# Editing a nanobody against a cold shock domain protein

The target is a cold shock domain-containing protein from the Terrabacteria group.

Target sequence: MAAAIDDGKITKIKGSDRQTGTVLWYSSARGFGFITSQSGPDVFVHRRAIVDGSILQEGQIVDYVEVAGQKGPQADEVRVRTP

Starting nanobody, numbered sequentially along the chain: QVQLQESGGGLVQAGGSLRLSCATSTHLSSLVDVAWFRQAPGKEREFVAVLFLYIDETDYANSVKNRFTISRDNAKNTVYLQMNSLKPEDTAVYYCAAARRGGPHLEPSTFDNWGQGTQVTVSS

The predicted pose of the binder on its target:
Amino acid sequence: MAAAIDDGKITKIKGSDRQTGTVLWYSSARGFGFITSQSGPDVFVHRRAIVDGSILQEGQIVDYVEVAGQKGPQADEVRVRTP
Amino acid sequence: QVQLQESGGGLVQAGGSLRLSCATSTHLSSLVDVAWFRQAPGKEREFVAVLFLYIDETDYANSVKNRFTISRDNAKNTVYLQMNSLKPEDTAVYYCAAARRGGPHLEPSTFDNWGQGTQVTVSS
């Protein structure tokens, strides 16, 4: 999904539909991990997409916006649902 | 199921070089990590090098840094290990391993597909 200019700012075109998933694994040393999707392939998450300051841990429930990445689905605007 | 086949092992004198190949039965784009491990007689299997396919980065065991280089050829679905300045301590069976889902640590248990191994012997 390409970003678009909106009101003079660059924003994501994919809407505000948020998905829920479970952290499969995450490594702060490697700077990435994966979220188990409810209905599709595992979703890649890079540390830059985690917007609530969390260090993700296996088993945490997160919500996120799914975007298309070069290798498959990718999470953006990731937040832990129940801190 | 991903099948892995290593090749390129052999006998080489200390200071020499070898290039190992790991052919995969699937596109590399379907994998999270591809790594080389090695096992010397009487020792546990140890990490050598990894290619992190999602972020296109590499990492190495300290004992092989600046001597070994991991690389790939996507068109051939093959990962390589270039081994330079070989030492007798590098003598081992070298295994290619692939992770479809990965994990937070580079332990053998996070890799769900393994090759049969190729012997590298470095003579003094």

All structures and outcomes described here are computed predictions, and none has been checked by experiment.

## Y54Q

With Y54Q in CDR2, the nanobody is expected to be a much weaker binder. Its Tyr54 lies against the target's Phe34, Phe44 and Lys71, whereas the glutamine variant cannot be placed reliably on the target. A flexible polar amide is probably a poor substitute for a ring on this aromatic surface.

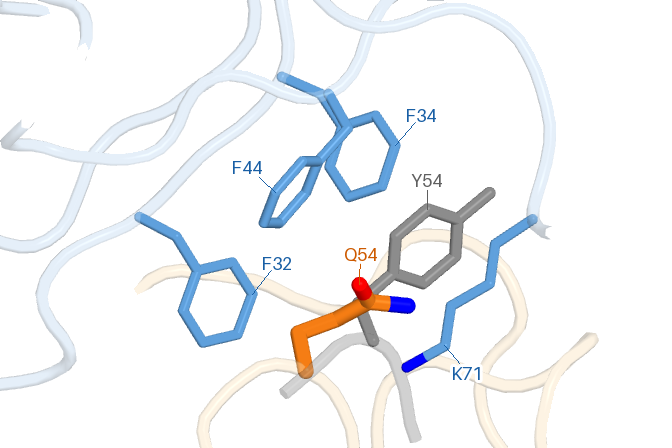
Y54Q near target Phe32, Phe34, Phe44 and Lys71, with the old side chain in gray, the new one in orange and target residues in blue. Only one of the repeated predictions is pictured each time, with dashes for its possible hydrogen bonds; the discussion ignores those that don't recur across predictions.

## G102F

The predicted effect of G102F, in CDR3, is strongly negative. Gly102 makes a backbone hydrogen bond to the target's Trp25, and with phenylalanine no dependable complex emerges. Although the target offers aromatic partners nearby, such a close backbone approach may leave no room for a ring.

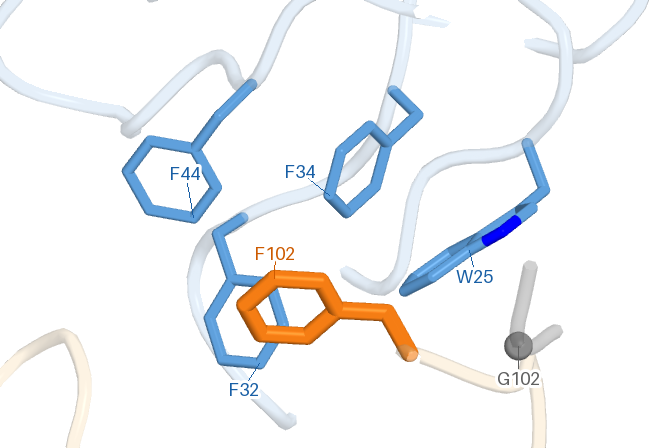
G102F with target Trp25, Phe32, Phe34 and Phe44.

## L53R

L53R, in CDR2, is expected to give a stronger binder. Like the leucine it replaces, the arginine only grazes the target's Lys71, but the nanobody's Asp56 now forms a salt bridge with that lysine. The benefit therefore looks indirect, perhaps a small adjustment of the loop. Arg53 joins the parent sequence, the best design so far and the basis for further edits.

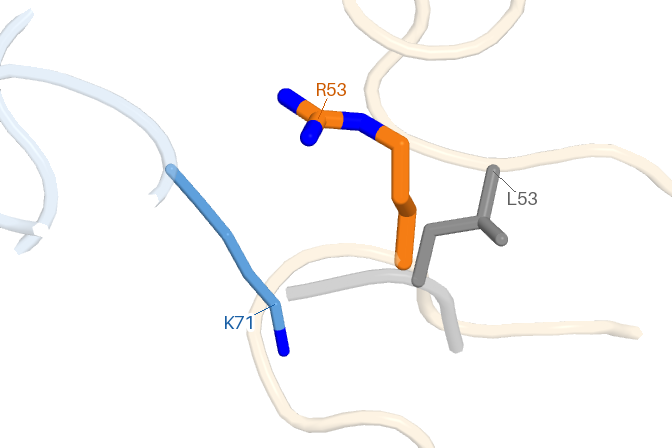
L53R beside target Lys71.

## D56E

For D56E, also in CDR2, the predicted effect is negative. Glutamate keeps the salt bridge to the target's Lys71 and adds packing against it, so the contacts alone do not explain the decline. The longer side chain may pay more to be held in place, and the parent sequence keeps aspartate.

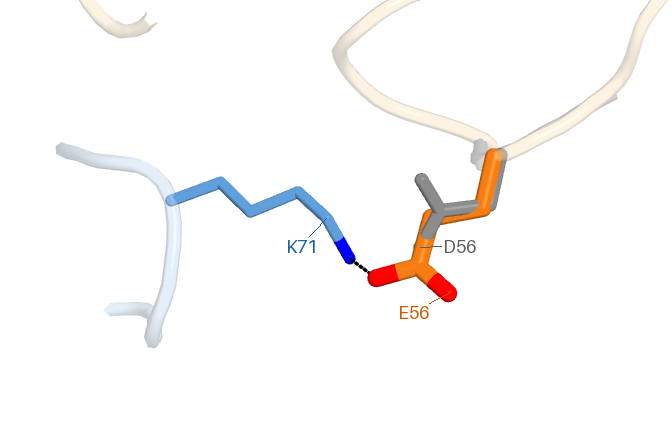
D56E beside target Lys71.

## G102E

The G102E variant is expected to be a far weaker binder. The parent sequence has a backbone hydrogen bond from this position to the target's Trp25, while the variant has no credible docking. Since an acid fares as poorly as an aromatic, the likely requirement is glycine's small size or conformational freedom.

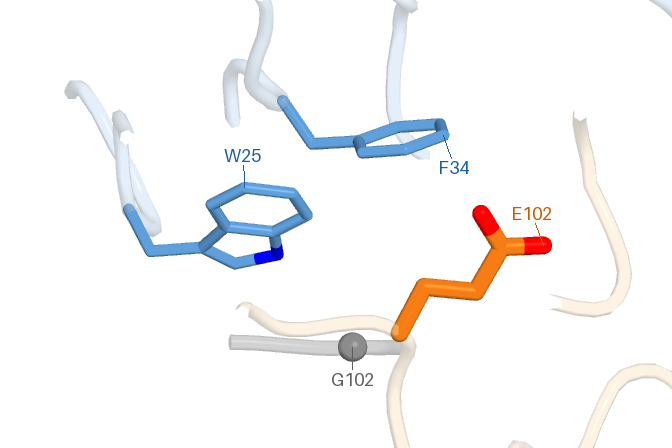
G102E with target Trp25 and Phe34.

## F52I

F52I, in CDR2, has a positive predicted effect. In the parent sequence, Phe52 touches the target's Arg30 and Phe32; isoleucine keeps only Phe32, and the neighboring Arg53 gains a hydrogen bond to the backbone of target Lys71. A compact, branched hydrophobe may let the loop settle more comfortably. Ile52 is carried forward.

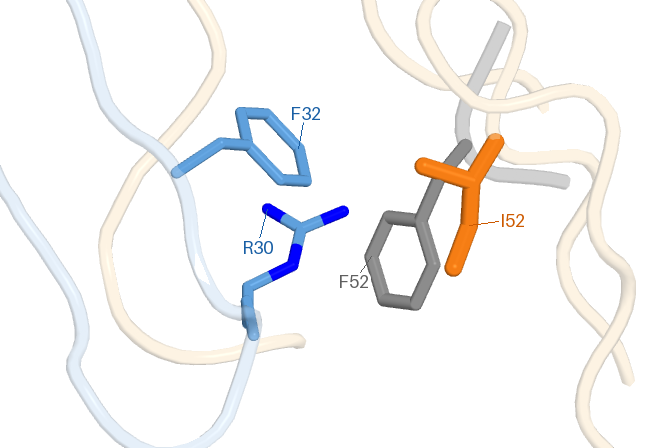
F52I with target Arg30 and Phe32.

## I52Y

With I52Y, we expect a weaker binder. Tyrosine recovers the contact with the target's Arg30 while keeping Phe32, and the nanobody's Arg53 and Tyr54 gain backbone hydrogen bonds to target Lys71. These additions do not account for the outcome, but both aromatics tried here trail isoleucine, suggesting that a ring is too bulky.

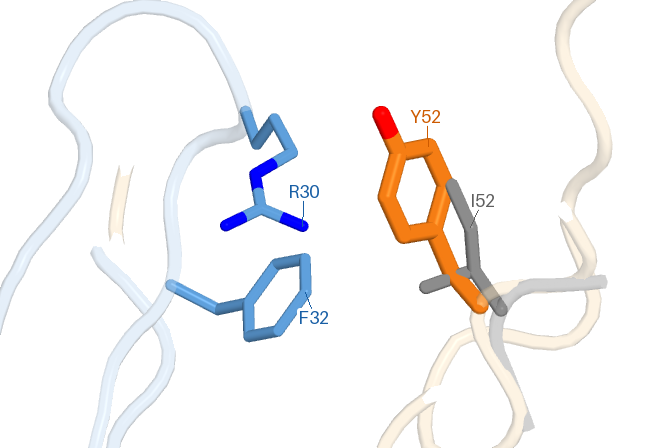
I52Y with target Arg30 and Phe32.

## P104W

The predicted effect of P104W, in CDR3, is large and negative. Pro104 rests on the target's Trp25, a favorable pairing of proline with an aromatic face, and the tryptophan variant finds no well-defined position on the target. The edit adds bulk and releases a backbone constraint, and either could disturb the loop.

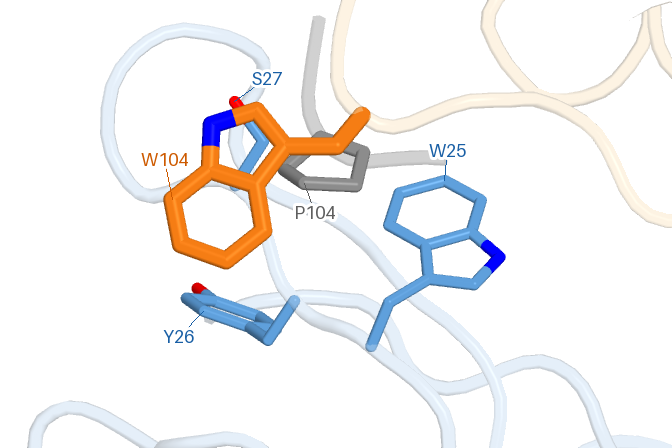
P104W with target Trp25, Tyr26 and Ser27.

## D56K

D56K is expected to make the nanobody a much weaker binder. It replaces the acidic partner of the target's Lys71 with another positive charge, and the modelled complex becomes unreliable. Repulsion in place of a salt bridge is the natural interpretation.

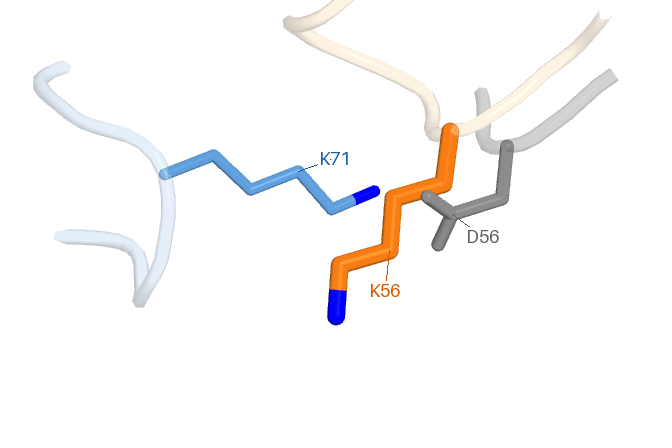
D56K beside target Lys71.

## G103S

For G103S, in CDR3, the predicted effect is strongly negative. Serine preserves the glycine's backbone hydrogen bond to the target's Arg30, but the adjacent Gly102 loses its bond to target Trp25. Even a small side chain seems enough to alter this turn and pull its neighbor out of register.

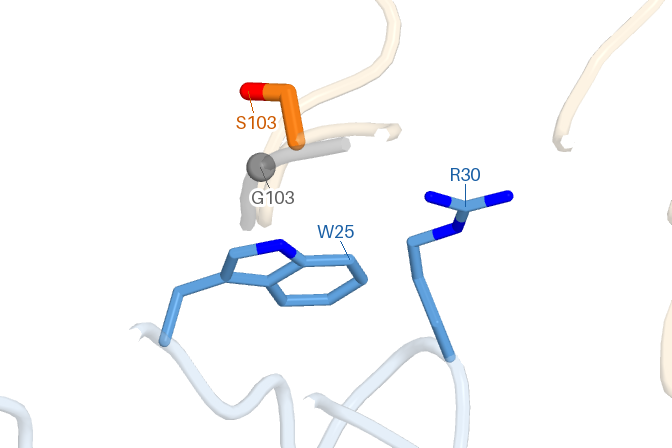
G103S with target Trp25 and Arg30.

## R53K

R53K is expected to yield a far weaker binder. Lysine retains the arginine's hydrogen bond to the backbone of target Lys71 and also packs against that residue, so no lost contact explains the result. Crowding one lysine against another could be unfavorable, though that is conjecture.

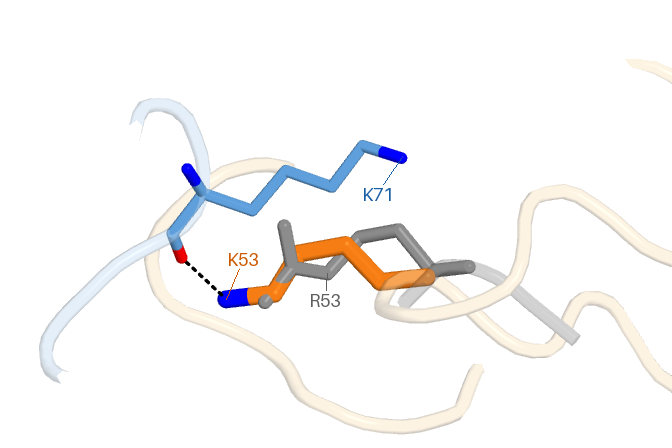
R53K beside target Lys71.

## R101K

The CDR3 edit R101K has a large negative predicted effect. Arg101 lies along the target's Leu24, hydrogen-bonds through its backbone to Trp25 and forms a salt bridge with Asp42. Lysine keeps the polar interactions but loses Leu24.

Elsewhere, the nanobody's Val32 reaches target Phe32, and its Arg53 and Tyr54 gain backbone hydrogen bonds to target Lys71, without making up the difference. Charge alone appears insufficient at position 101, where arginine's reach and flat guanidinium group probably matter too.

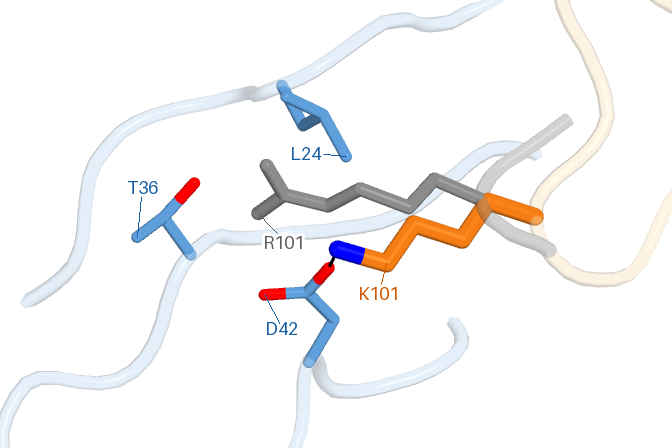
R101K with target Leu24, Thr36 and Asp42.

## R53P and Y54F

Together, R53P and Y54F are expected to produce a stronger binder. Proline gives up the arginine's hydrogen bond to the backbone of target Lys71 and only brushes that residue. Tyr54 had acquired a hydrogen bond to the same backbone, which Phe54 lacks. The new ring keeps the target's Phe44 and Lys71 but trades Phe34 for Gly72 and Gln74. The salt bridge from the nanobody's Asp56 also disappears.

A stiffer CDR2 or a better-seated ring might outweigh these polar losses, but neither edit is tested alone, so the credit cannot be divided. Both enter the parent sequence.

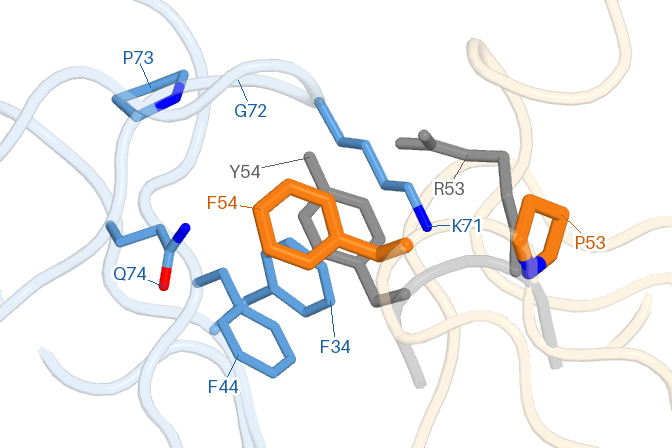
R53P and Y54F with target Phe34, Phe44, Lys71, Gly72, Pro73 and Gln74.

## R101W

With R101W, the nanobody is expected to be a much weaker binder. Arginine's contacts with the target's Leu24, Trp25 and Asp42 give way to an uncertain binding mode. Tryptophan offers hydrophobic surface, but it cannot pair with the aspartate's charge and may be too broad for the site.

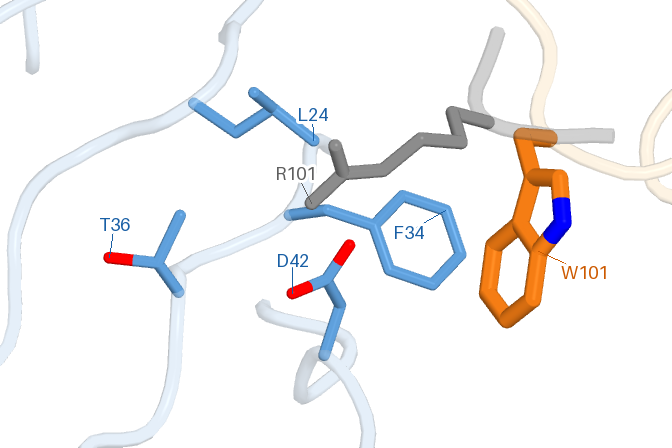
R101W with target Leu24, Phe34, Thr36 and Asp42.

## V32L

The predicted effect of V32L, in CDR1, is strongly negative. Valine touches the target's Phe34, and leucine extends to its Trp25 and Phe32 as well. The nanobody's Phe54 gains a backbone hydrogen bond to target Lys71, but its Arg101 comes away from target Leu24. The larger side chain may be wedging the surfaces apart and unseating CDR3, as R101K also loses that contact and fares poorly.

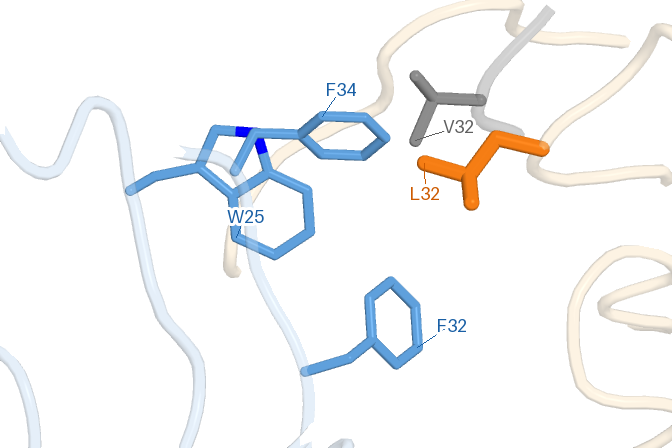
V32L with target Trp25, Phe32 and Phe34.

## R101H

R101H is expected to give a far weaker binder. Histidine keeps the backbone hydrogen bond to the target's Trp25, but loses both the packing on Leu24 and the salt bridge to Asp42. Shorter and mostly neutral, it apparently performs neither job of the arginine side chain.

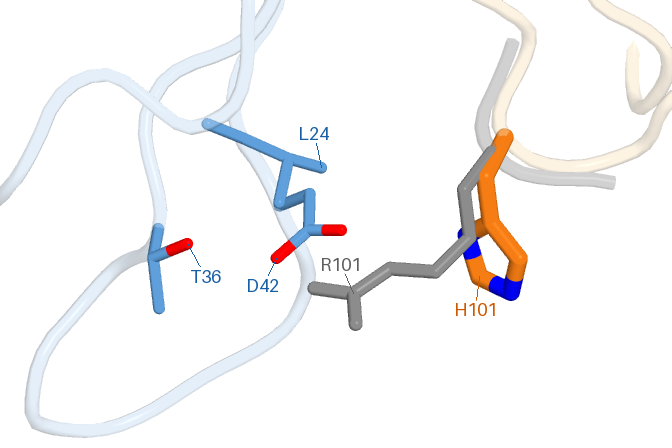
R101H with target Leu24, Thr36 and Asp42.

## F54W

For F54W, the predicted effect is positive. Tryptophan retains the phenylalanine's contacts with the target's Phe44, Lys71 and Gly72, and exchanges Gln74 for Pro73. The broader indole plausibly covers this patch better, with proline making a good partner for its face. The parent sequence takes Trp54.

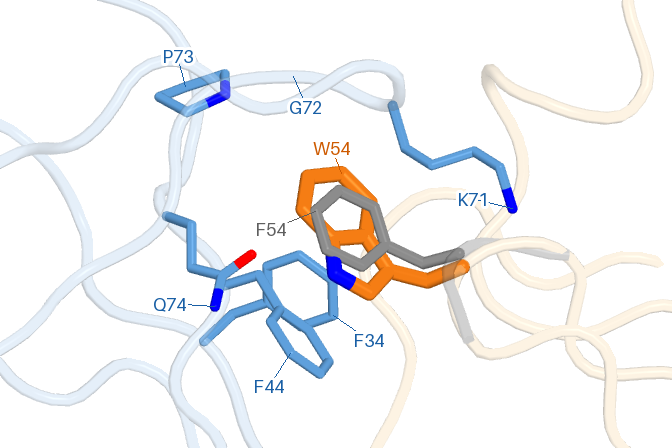
F54W with target Phe34, Phe44, Lys71, Gly72, Pro73 and Gln74.

## P104F

The P104F variant is expected to be a much weaker binder. In the current parent sequence, Pro104 both rests on the target's Trp25 and makes a backbone hydrogen bond to its Ser27. Phenylalanine, like tryptophan earlier, leaves no trustworthy complex, again suggesting that the site needs proline's compactness or rigidity.

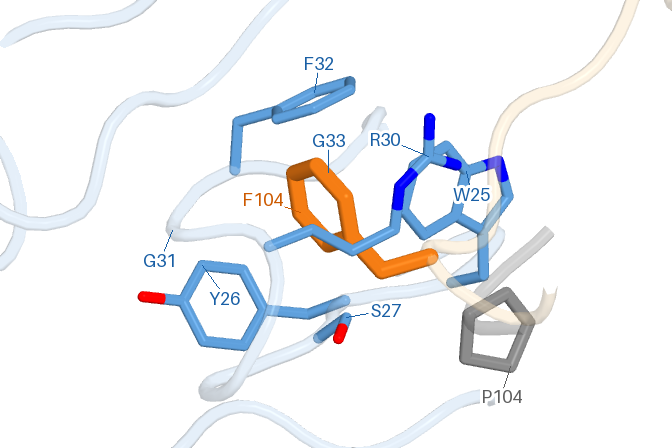
P104F laid onto the earlier design's pose, with target Trp25, Tyr26, Ser27, Arg30, Gly31, Phe32 and Gly33.

## G103F

G103F has a large negative predicted effect. The backbone hydrogen bond to the target's Arg30 survives, but the nanobody shifts on the surface. Its Trp54 leaves target Pro73, its Arg101 leaves target Leu24, and its Ile55 moves from target Phe32 to His46, while its Val32 picks up that phenylalanine. Together with G103S, this suggests that the turn accepts a side chain only at the expense of contacts elsewhere.

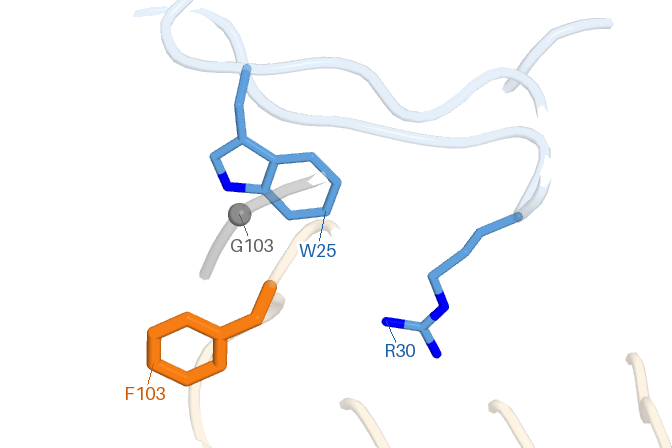
G103F with target Trp25 and Arg30.

## The resulting design

The best design overall is the F54W variant, which differs from the start by F52I, L53P and Y54W, all in CDR2. It is expected to be a much stronger binder than the starting nanobody, and its interface is modelled with confidence.

Final sequence: QVQLQESGGGLVQAGGSLRLSCATSTHLSSLVDVAWFRQAPGKEREFVAVLIPWIDETDYANSVKNRFTISRDNAKNTVYLQMNSLKPEDTAVYYCAAARRGGPHLEPSTFDNWGQGTQVTVSS

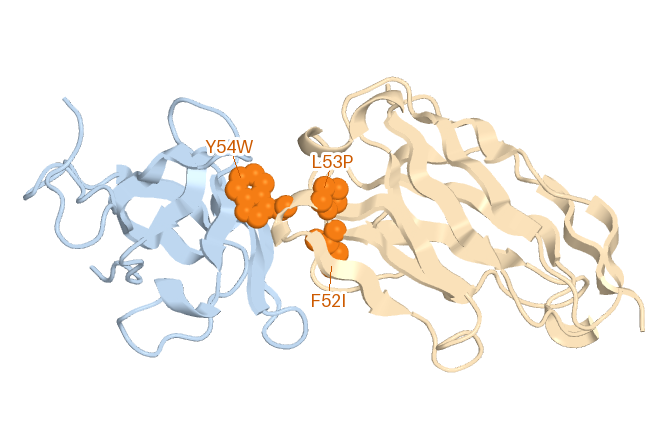
The whole final complex, with the target in pale blue, the nanobody in pale orange and the side chains that differ from the start as orange spheres.

## What this target wants from a binder

The predictions favor hydrophobic side chains of the right size over the target's exposed aromatics. On the nanobody, that means a large ring at position 54, with tryptophan covering target Phe44 and Lys71 to Pro73. It also means compact, branched residues nearby: Ile52 on target Phe32, Ile55 on target Phe32 and Phe44, and Val32 on target Phe34. Pro53 belongs to the favored combination and makes a backbone hydrogen bond to target Lys71 in the final model, though its own contribution is not isolated.

In CDR3, the predictions favor keeping Arg101, Gly102, Gly103 and Pro104. The arginine engages the target's Leu24 and Asp42 at once, the backbone of this segment bonds to target Trp25, Ser27 and Arg30, and the proline sits on Trp25.

The target's basic residues are met by aspartates. The nanobody's Asp33 pairs with target Arg30, a residue its Leu106 also touches, and its Asp56 is again paired with target Lys71 in the final model. Framework Arg72 lies near that same lysine, a possible repulsion that remains untested.

The models disfavor side chains on the CDR3 glycines, aromatics at 52 or 104, a longer residue at 32 or 56, glutamine at 54, lysine at 53 or 56, and even a conservative replacement of Arg101. Added contacts often accompany a weaker predicted binder here, so the fit of the loops appears to matter more than how much they touch.